Target sequence: MTKEKFHIEYDMRNTPVAMLWSYISTAYGLKEWFADNARQTGKEVVLDWNGVEQTVQIVAIRTDKFVRYHWAEENDKSYFELRISQSELTDGTMLTVTDFAEPDDVEEAKDLWNYQIETLQRILGCV

Starting binder sequence: QVQLVESGGGLVQAGGSLRLSCAASGFTGGYYRFRWYRQAPGKEREWVAAINVFLGIPYYADSVKGRFTISRDNAKNTVYLQMNSLKPEDTAVYYCNVKEMNLLRVENSYWGQGTQVTVSA

The two are predicted to dock like this:
Amino acid sequence: MTKEKFHIEYDMRNTPVAMLWSYISTAYGLKEWFADNARQTGKEVVLDWNGVEQTVQIVAIRTDKFVRYHWAEENDKSYFELRISQSELTDGTMLTVTDFAEPDDVEEAKDLWNYQIETLQRILGCV
Amino acid sequence: QVQLVESGGGLVQAGGSLRLSCAASGFTGGYYRFRWYRQAPGKEREWVAAINVFLGIPYYADSVKGRFTISRDNAKNTVYLQMNSLKPEDTAVYYCNVKEMNLLRVENSYWGQGTQVTVSA
């Protein structure tokens, strides 16, 4: 079954871009909200959830703009992406998540992202 | 090795109810997501319901919302599908599926042998 691409936008309020960038683009940042633990060697980041390690590869990155991760064991071109932008309406910082899931999994994938991003928002003082 | 055993299928009249069970064993670490699928003769297998073990949230296909309820017994690694207000179009082999996952990525997928549900008019 072909995976469906989806996007979720989050209001990060007045979080400085450089601060948000450090949390989404480094293992040191990712282990605070995204995974239970994380370590990085070059373009590979090893993430740990409940004792299960997974490797992602940084496949595209632009400082203070976006980082795109590919699950190393997947044989397709799917990825997830964390993108920073500024809202013209609020002049605040926005975080856009892009991900892929089978159509039947998209609703659950969004709920999981919401859970993860709420943790990041609490750490950054956005909520 | 992960093994899944479905039970609870049978013959029932339209408007009736059945409760399916999926007993799972052989798990190692990680998180597991339980799902029900069904396949009618000559049709593709279709998703029916899922439950996220981490969040505890159930999800349903539109065709069964309000009639079917998925639930789990964490202590026994068993998932149930309560099927109410059954219709002849619910007739199918029902399969339990488990996906082994980290929080967001599916690692492995396991299938049971299926249990037949037949709904007569």
């Amino acid at each position: 079954m072909t995976k469906e691409k989806f996007h979720i936008e989050y209001d990060m309020r007045n979080t400085p871009v450089a601060m948000l960038w450090s949390y989404i683009s480094t293992a040191y940042g990712l282990k605070e909200w995204f995974a239970d633990n994380a370590r990085q060697t070059g373009k590979e980041v090893v993430l740990d959830w409940n004792g299960v390690e997974q490797t992602v590869q940084i496949v595209a990155i632009r400082t203070d703009k976006f980082v795109r991760y590919h699950w190393a064991e997947e044989n397709d071109k799917s990825y997830f992406e964390l993108r920073i932008s500024q809202s013209e309406l609020t002049d605040g910082t926005m975080l856009t998540v892009t991900d892929f899931a089978e159509p039947d999994d998209v609703e659950e994938a969004k709920d999981l992202w919401n859970y993860q991003i709420e943790t990041l928002q609490r750490i950054l003082g956005c909520v | 090795q992960v093994q899944l055993v479905e039970s609870g299928g049978g013959l029932v009249q339209a408007g009736g109810s059945l409760r399916l069970s999926c007993a799972a064993s052989g798990f190692t670490g990680g998180y597991y997501r339980f799902r029900w699928y069904r396949q009618a003769p000559g049709k593709e297998r279709e998703w029916v319901a899922a439950i996220n073990v981490f969040l505890g949230i159930p999800y349903y296909a539109d065709s069964v919302k309000g009639r079917f309820t998925i639930s789990r017994d964490n202590a026994k690694n068993t998932v149930y599908l309560q099927m109410n207000s059954l219709k002849p179009e619910d007739t199918a082999v029902y399969y339990c599926n488990v996906k082994e996952m980290n929080l967001l990525r599916v690692e492995n997928s396991y299938w049971g042998q299926g249990t037949q549900v037949t709904v007569s008019a």

The target is a START-like domain-containing protein from Bacteroidales. The binder is a nanobody, numbered sequentially along its chain. Structures and outcomes alike were computed, and no experiment has confirmed any of them.

The starting nanobody met two kinds of surface. One was a helical face rich in acid, with the target's Asp104, Asp105, Glu107, Glu108 and Asp111, which ran on into Leu112 and Tyr115. The other was an aromatic and polar patch around the target's Trp49, Asn50, Gln54 and Trp71. CDR1 and CDR2 covered most of the first, and CDR3 lay mainly across the second. This starting design served as the first baseline.

## Mutant 1: Arg35Ile and Tyr59Trp

Put simply, Arg35Ile with Tyr59Trp was predicted to make the binder stick to the target far less tightly. In the baseline, Arg35 in CDR1 formed a salt bridge with the target's Asp105. Tyr59 in CDR2 packed against Glu107 and Glu108 and hydrogen-bonded to Asp111. Neither new side chain was placed with confidence. Isoleucine carries no charge to answer Asp105, which may be part of the loss. The baseline was unchanged.

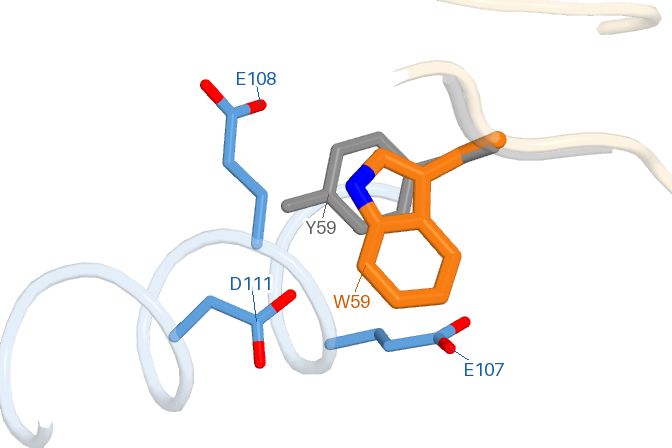
Tyr59Trp laid onto the earlier design's pose, with the old side chain in gray, the new one in orange and the target's Glu107, Glu108 and Asp111 in blue. Dashes in these pictures mark polar contacts in a single prediction; the text goes by what most predictions agree on, which may be fewer bonds.

## Mutant 2: Tyr59Gly and Asn102Phe

With Tyr59Gly and Asn102Phe, the binder was predicted to rank below the baseline. Asn102, in CDR3, had packed against the target's Trp49, Gln54 and Trp71, while Tyr59 held its place beside Glu107, Glu108 and Asp111. The model gave no reliable position for either replacement. Glycine has no side chain with which to replace the tyrosine's contacts, a likely contributor, though the effect of Asn102Phe could not be separated. The baseline stood.

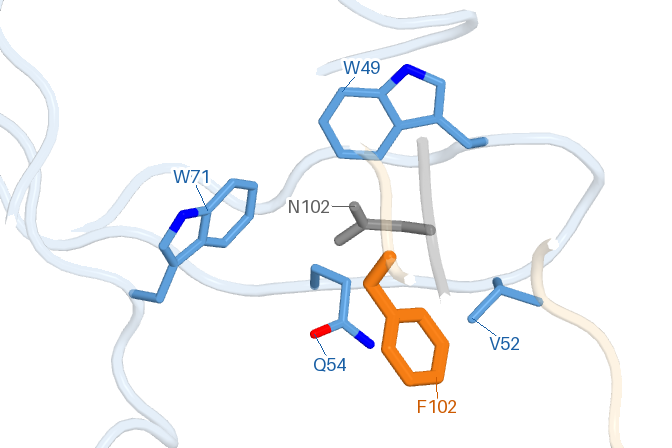
Asn102Phe beside the target's Trp49, Val52, Gln54 and Trp71.

## Mutant 3: Tyr31Leu and Arg35Asn

Under Tyr31Leu and Arg35Asn, affinity for the target was predicted to go down. Both positions lie in CDR1. Tyr31 had packed on the target's Trp49 and Asn50, and Arg35 had paired with Asp105. The new leucine and asparagine were both left without a dependable placement. Asparagine is polar but uncharged, so it probably could not replace the arginine's salt bridge. The starting design remained the baseline.

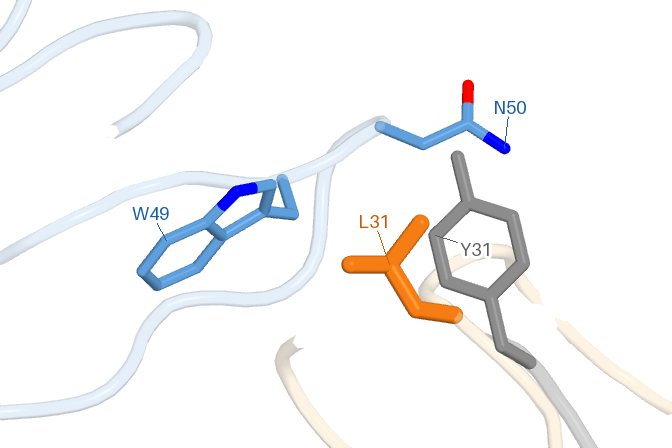
Tyr31Leu beside the target's Trp49 and Asn50.

## Mutant 4: Arg35Phe and Tyr59His

Arg35Phe and Tyr59His in the binder: predicted to give a poorer binder than the baseline. Arg35 again gave up its salt bridge with the target's Asp105, and Tyr59 its packing on Glu107 and Glu108 and its hydrogen bond to Asp111. Where the new side chains would settle was uncertain. Phenylalanine offers bulk but no positive charge, which probably suits Asp105 poorly. Neither mutation was carried forward.

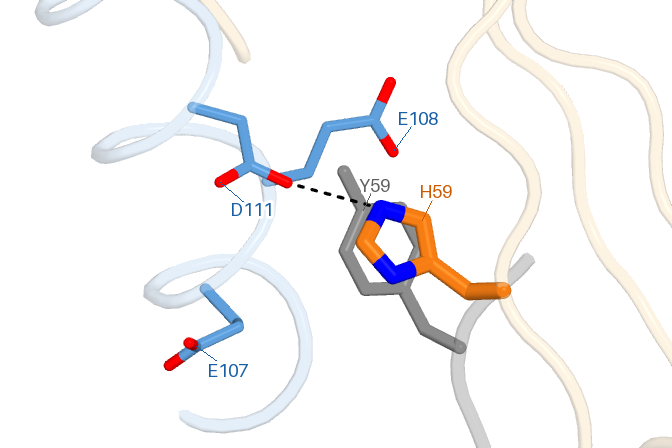
Tyr59His beside the target's Glu107, Glu108 and Asp111.

## Mutant 5: Tyr31Phe and Tyr59Phe

Put simply, Tyr31Phe with Tyr59Phe was predicted to make the binder stick to the target less tightly. Each mutation removed only a hydroxyl group and kept the aromatic ring. At position 59 that hydroxyl is what lets the side chain hydrogen-bond, as the baseline's Tyr59 did with the target's Asp111, so its loss may have mattered. Tyr31 had only packing contacts, with Trp49 and Asn50. Neither phenylalanine was confidently positioned, and the baseline was kept.

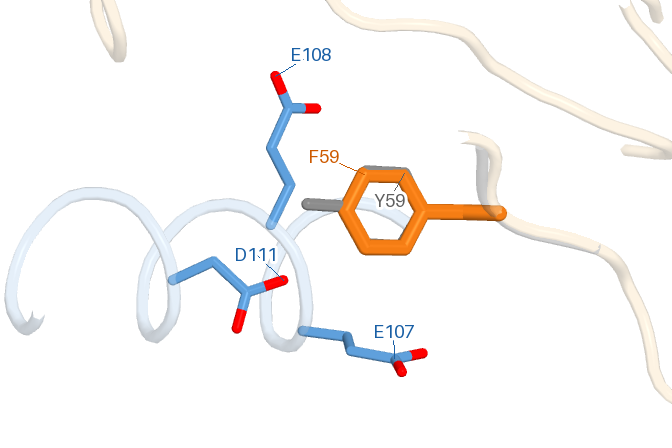
Tyr59Phe laid onto the earlier design's pose, beside the target's Glu107, Glu108 and Asp111.

## Mutant 6: Met101Ser and Arg105Tyr

With Met101Ser and Arg105Tyr, the binder was predicted to rank above the baseline. Both residues sit in CDR3. Met101 had only grazed the target's Leu112, and Ser101 made no lasting contact. Arg105 had hydrogen-bonded to Gln54, packed on Trp71 and formed salt bridges with Glu73 and Glu74. Tyr105 instead packed on Gln54, Trp71 and Glu74 and hydrogen-bonded to Glu74. An aromatic ring probably suits Trp71 well, even at the cost of charge pairing. Arg33 also lost its salt bridge with Asp105. Both mutations entered the new baseline.

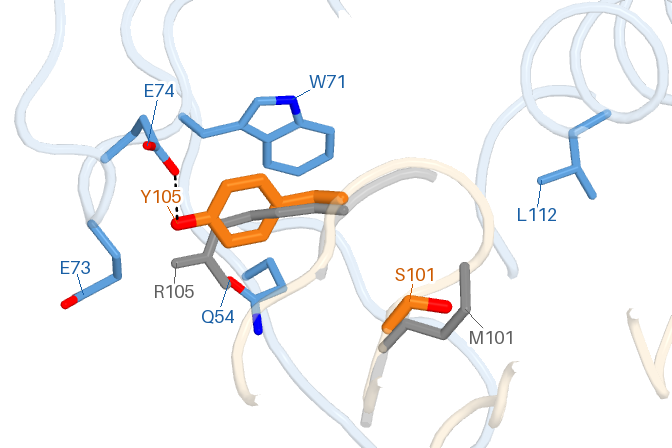
Arg105Tyr and Met101Ser beside the target's Gln54, Trp71, Glu73, Glu74 and Leu112.

## Mutant 7: Arg33Lys and Phe54Trp

Under Arg33Lys and Phe54Trp, affinity for the target was predicted to go down sharply. Yet Lys33 in CDR1 formed salt bridges with the target's Asp105 and Glu108, where Arg33 had paired with Glu108 alone. In CDR2, Trp54 packed on Trp49 as well as Tyr115, the only partner of Phe54. Elsewhere, Arg35 lost a salt bridge with Glu108, and Tyr105 lost its packing on Gln54 and its hydrogen bond to Glu74. Those losses may contribute, but the contacts do not account for so large a drop. The baseline stayed with Arg33 and Phe54.

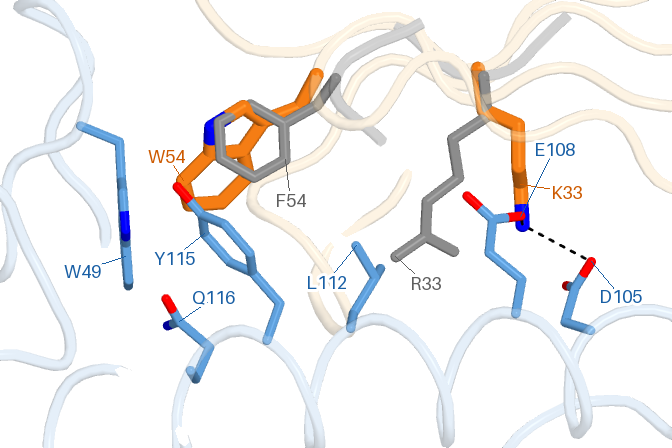
Arg33Lys and Phe54Trp beside the target's Trp49, Asp105, Glu108, Leu112, Tyr115 and Gln116.

## Mutant 8: Gly29Met and Leu55Arg

Gly29Met and Leu55Arg in the binder: predicted to give a much poorer binder than the baseline. Leu55, in CDR2, had packed on the target's Asp111, Leu112 and Tyr115. Gly29, in CDR1, had come only lightly against Asn50 and Val52. Neither new residue settled into a trustworthy position. A charged side chain is probably a poor substitute for leucine next to Leu112 and Tyr115. The mutations were dropped.

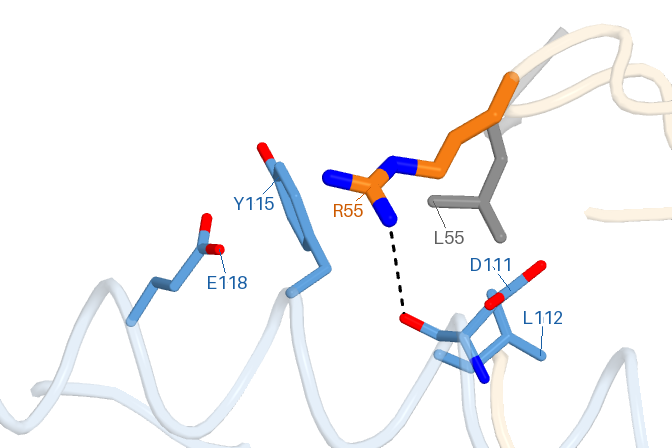
Leu55Arg beside the target's Asp111, Leu112, Tyr115 and Glu118.

## Mutant 9: Tyr31Thr and Leu55Asp

Put simply, Tyr31Thr with Leu55Asp was predicted to make the binder stick to the target far less tightly. Tyr31 had packed on the target's Trp49, and Leu55 on Asp111, Leu112 and Tyr115. The placement of both replacements was unclear. Aspartate would bring a negative charge towards the target's own Asp111, and this is a plausible source of some of the loss. The baseline did not change.

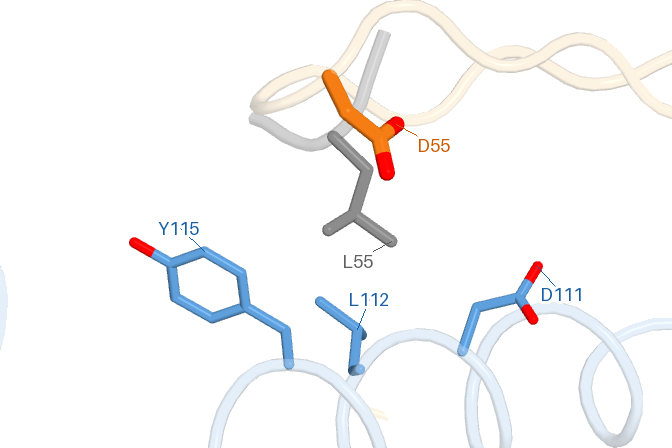
Leu55Asp laid onto the earlier design's pose, beside the target's Asp111, Leu112 and Tyr115.

## Mutant 10: Ile57Lys and Glu100Leu

With Ile57Lys and Glu100Leu, the binder was predicted to rank above the baseline. In CDR2, Ile57 had only brushed the target's Asp111, whereas Lys57 formed a salt bridge with it. At position 100 in CDR3, neither glutamate nor leucine held a steady contact. Lysine's positive charge suits an aspartate, which may explain some of the gain, but the two mutations were not tested apart. Both joined the baseline.

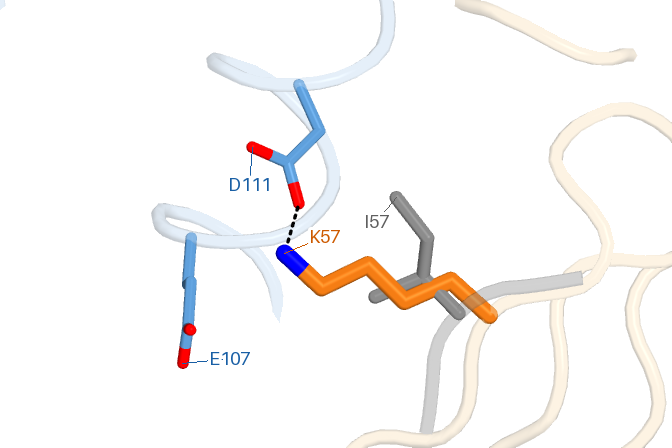
Ile57Lys beside the target's Glu107 and Asp111.

## Mutant 11: Leu103Phe and Glu107Ser

Under Leu103Phe and Glu107Ser, affinity for the target was predicted to hold about steady. Both changes were in CDR3. Leu103 had packed on the target's Phe34, while Phe103 packed on Trp49, Leu112, Tyr115 and Gln116. The binder's Glu107 had lain only loosely near Glu73, Glu74 and Asn75, and Ser107 hydrogen-bonded to Gln54. Asn102 also gained packing on Trp71. The contacts do not show why these additions brought no predicted gain. The baseline was retained.

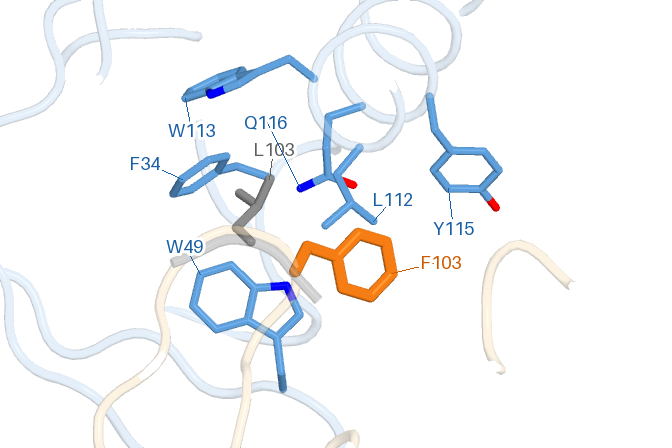
Leu103Phe beside the target's Phe34, Trp49, Leu112, Trp113, Tyr115 and Gln116.

## Mutant 12: Tyr59Phe and Leu104Tyr

Tyr59Phe and Leu104Tyr in the binder: predicted to give a much poorer binder than the baseline. Phe59 kept the packing on the target's Glu107, Glu108 and Asp111 but lost the hydrogen bond to Asp111. In CDR3, Leu104 had just reached Phe100. Tyr104 packed on Phe34, Trp71, Leu112 and Trp113 and hydrogen-bonded to Gln116. The missing hydroxyl at position 59 may have cost more than these new contacts returned. The baseline kept Tyr59 and Leu104.

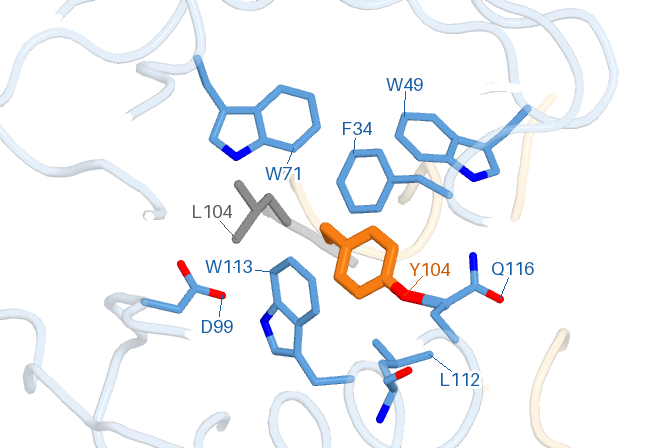
Leu104Tyr beside the target's Phe34, Trp49, Trp71, Asp99, Leu112, Trp113 and Gln116.

## Mutant 13: Tyr59Lys and Leu104Tyr

Put simply, Tyr59Lys with Leu104Tyr was predicted to make the binder stick to the target far less tightly. Lysine would bring positive charge to the target's Glu107, Glu108 and Asp111, but neither it nor Tyr104 was placed reliably. Lysine lacks the aromatic ring that had packed there, which may matter more than the added charge. Neither mutation was kept.

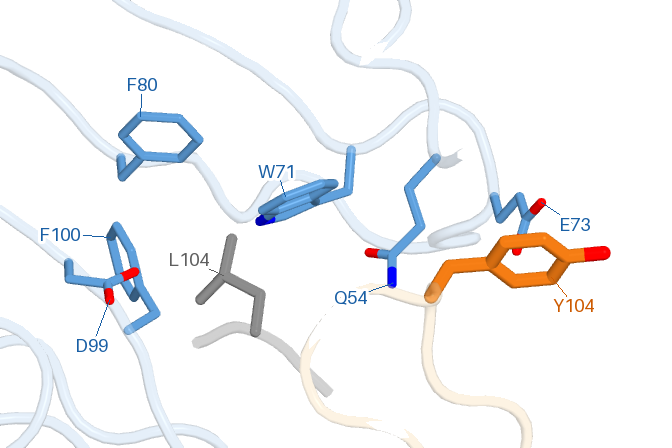
Leu104Tyr laid onto the earlier design's pose, beside the target's Gln54, Trp71, Glu73, Phe80, Asp99 and Phe100.

## Mutant 14: Gly30Asp and Phe54Leu

With Gly30Asp and Phe54Leu, the binder was predicted to rank above the baseline. In CDR1, the backbone of Gly30 had hydrogen-bonded to the target's Asn50. Asp30 made no lasting contact, but the backbone of Thr28 took up a hydrogen bond to Asn50. Phe54 had packed on Leu112 and Tyr115, and the smaller Leu54 kept only Tyr115. Tyr31 gained packing on Asp36, and Leu104 on Glu108. These shifts may have offset the lost contacts, though they do not show which mutation helped. Both entered the baseline.

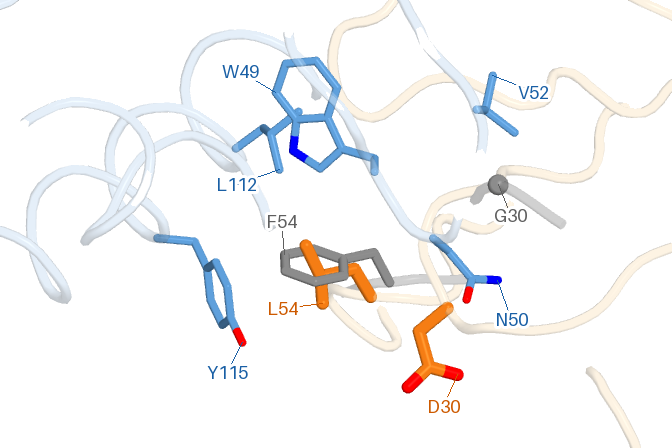
Phe54Leu and Gly30Asp beside the target's Trp49, Asn50, Val52, Leu112 and Tyr115.

## Mutant 15: Arg33Phe and Leu100Gly

Under Arg33Phe and Leu100Gly, affinity for the target was predicted to go down sharply. Arg33 had formed salt bridges with the target's Asp105 and Glu108, and Phe33 kept only the packing on Glu108. Leu100 had barely met Val52, and Gly100 made no steady contact. Tyr105 gained a hydrogen bond to Glu74, while the binder's Glu107 came near the like-charged Glu73. Loss of the positive charge at position 33 is the likeliest reason. The baseline was unaltered.

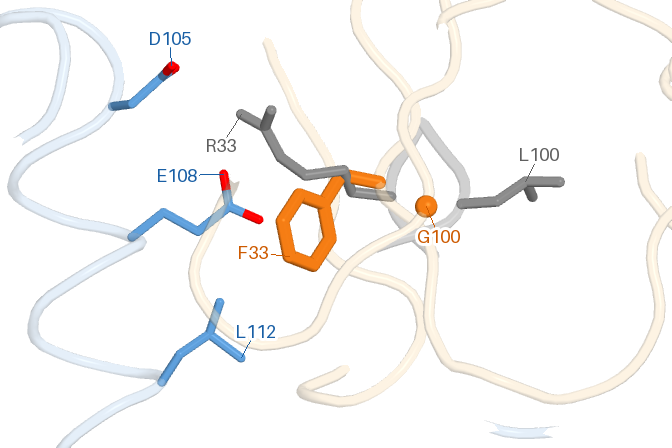
Arg33Phe and Leu100Gly beside the target's Asp105, Glu108 and Leu112.

## Mutant 16: Asn52Phe and Tyr59Asp

Asn52Phe and Tyr59Asp in the binder: predicted to give a much poorer binder than the baseline. Both lie in CDR2. Asn52 had packed on and hydrogen-bonded to the target's Glu108, and Tyr59 had touched Glu107, Glu108 and Asp111. The model could not place either replacement with confidence. An aspartate at position 59 would probably be repelled by that acidic cluster. Both mutations were set aside.

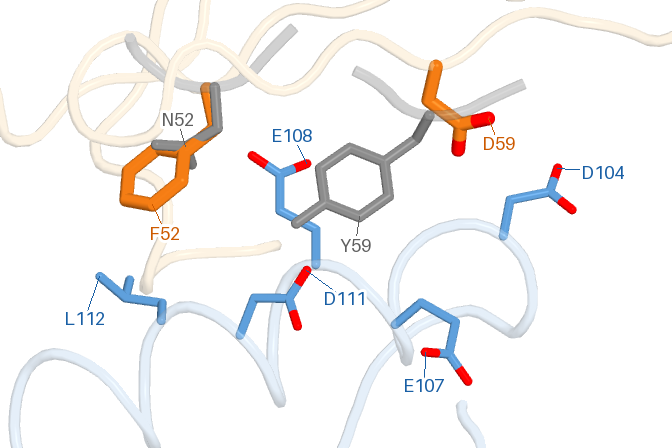
Asn52Phe and Tyr59Asp beside the target's Asp104, Glu107, Glu108, Asp111 and Leu112.

## Mutant 17: Leu54Asn and Leu103Tyr

Put simply, Leu54Asn with Leu103Tyr was predicted to make the binder stick to the target less tightly. Leu54 had packed on the target's Tyr115, and Asn54 held no steady contact. Tyr103 packed on Trp71, as Leu103 had. Tyr105 gained contacts with Phe100 and Ala101, but Arg33 lost its salt bridge with Asp105 and its packing on Glu108. Asparagine is probably too polar to replace leucine against Tyr115. The baseline was left as it was.

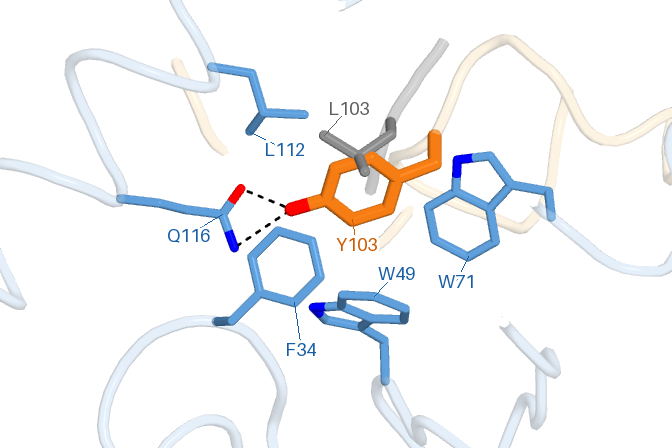
Leu103Tyr beside the target's Phe34, Trp49, Trp71, Leu112 and Gln116.

## Mutant 18: Lys57Ala and Asn102Pro

With Lys57Ala and Asn102Pro, the binder was predicted to rank about alongside the baseline. Ala57 lost both the packing and the salt bridge that Lys57 had made with the target's Asp111. In CDR3, Asn102 had packed on Trp49, and Pro102 packed on Trp49 and Leu112. The added nonpolar contact may have balanced the lost charge pair. The baseline again kept Lys57 and Asn102.

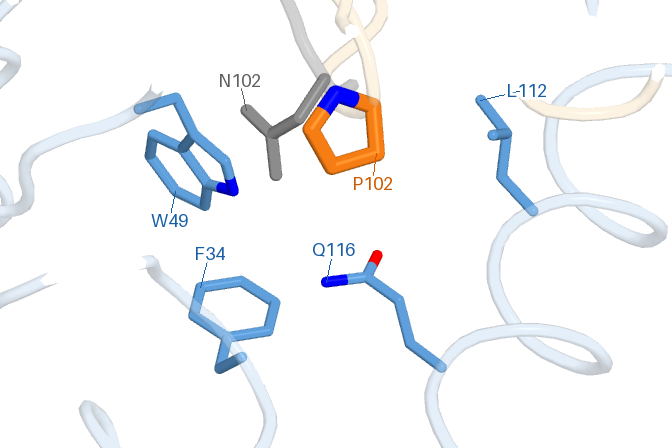
Asn102Pro beside the target's Phe34, Trp49, Leu112 and Gln116.

## Best design

The best design was the baseline set by mutant 14. It carried Gly30Asp, Phe54Leu, Ile57Lys, Glu100Leu, Met101Ser and Arg105Tyr, and was predicted to bind far better than the start. Its modelled interface was only moderately confident.

Final binder sequence: QVQLVESGGGLVQAGGSLRLSCAASGFTGDYYRFRWYRQAPGKEREWVAAINVLLGKPYYADSVKGRFTISRDNAKNTVYLQMNSLKPEDTAVYYCNVKLSNLLYVENSYWGQGTQVTVSA

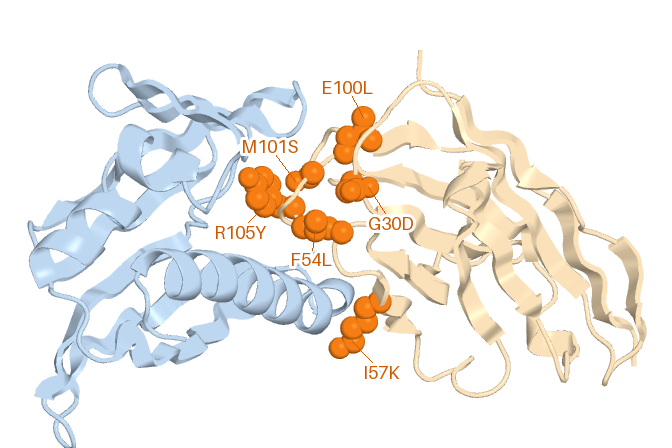
The whole final complex, with the target in pale blue, the binder in pale orange and the side chains that differ from the start as orange spheres.

## What this target wants from a binder

The predictions favor positive charge in CDR1 facing the target's acidic helix. Arg33 and Arg35 answered Asp105 and Glu108, and every mutant that replaced either fared worse, including the one with lysine at position 33. Tyrosine was favored at position 59, beside Glu107, Glu108 and Asp111: tryptophan, glycine, histidine, phenylalanine, lysine and aspartate all came with losses. Each of these changes had a partner mutation, so its own share is unknown.

Leucine was favored at position 55, against Leu112 and Tyr115, where charged side chains of either sign did badly. At position 54, leucine was in the best design, while tryptophan and asparagine appeared in weaker ones. Tyr31, near Trp49 and Asn50, also looked worth keeping, again with the doubt that paired mutations bring.

In CDR3, an aromatic side chain at position 105 appeared to suit Trp71. Positions 102 and 103 seemed more tolerant, since proline at the first and phenylalanine at the second each sat in a mutant about level with its baseline. Lys57 can pair with Asp111, but the near-equal result with alanine suggests that this salt bridge is not essential.

The things to avoid are negative charge near the acidic helix, charged residues at position 55 and the loss of the CDR1 arginines. Extra contacts alone are a poor guide, as several mutants gained them without any predicted improvement.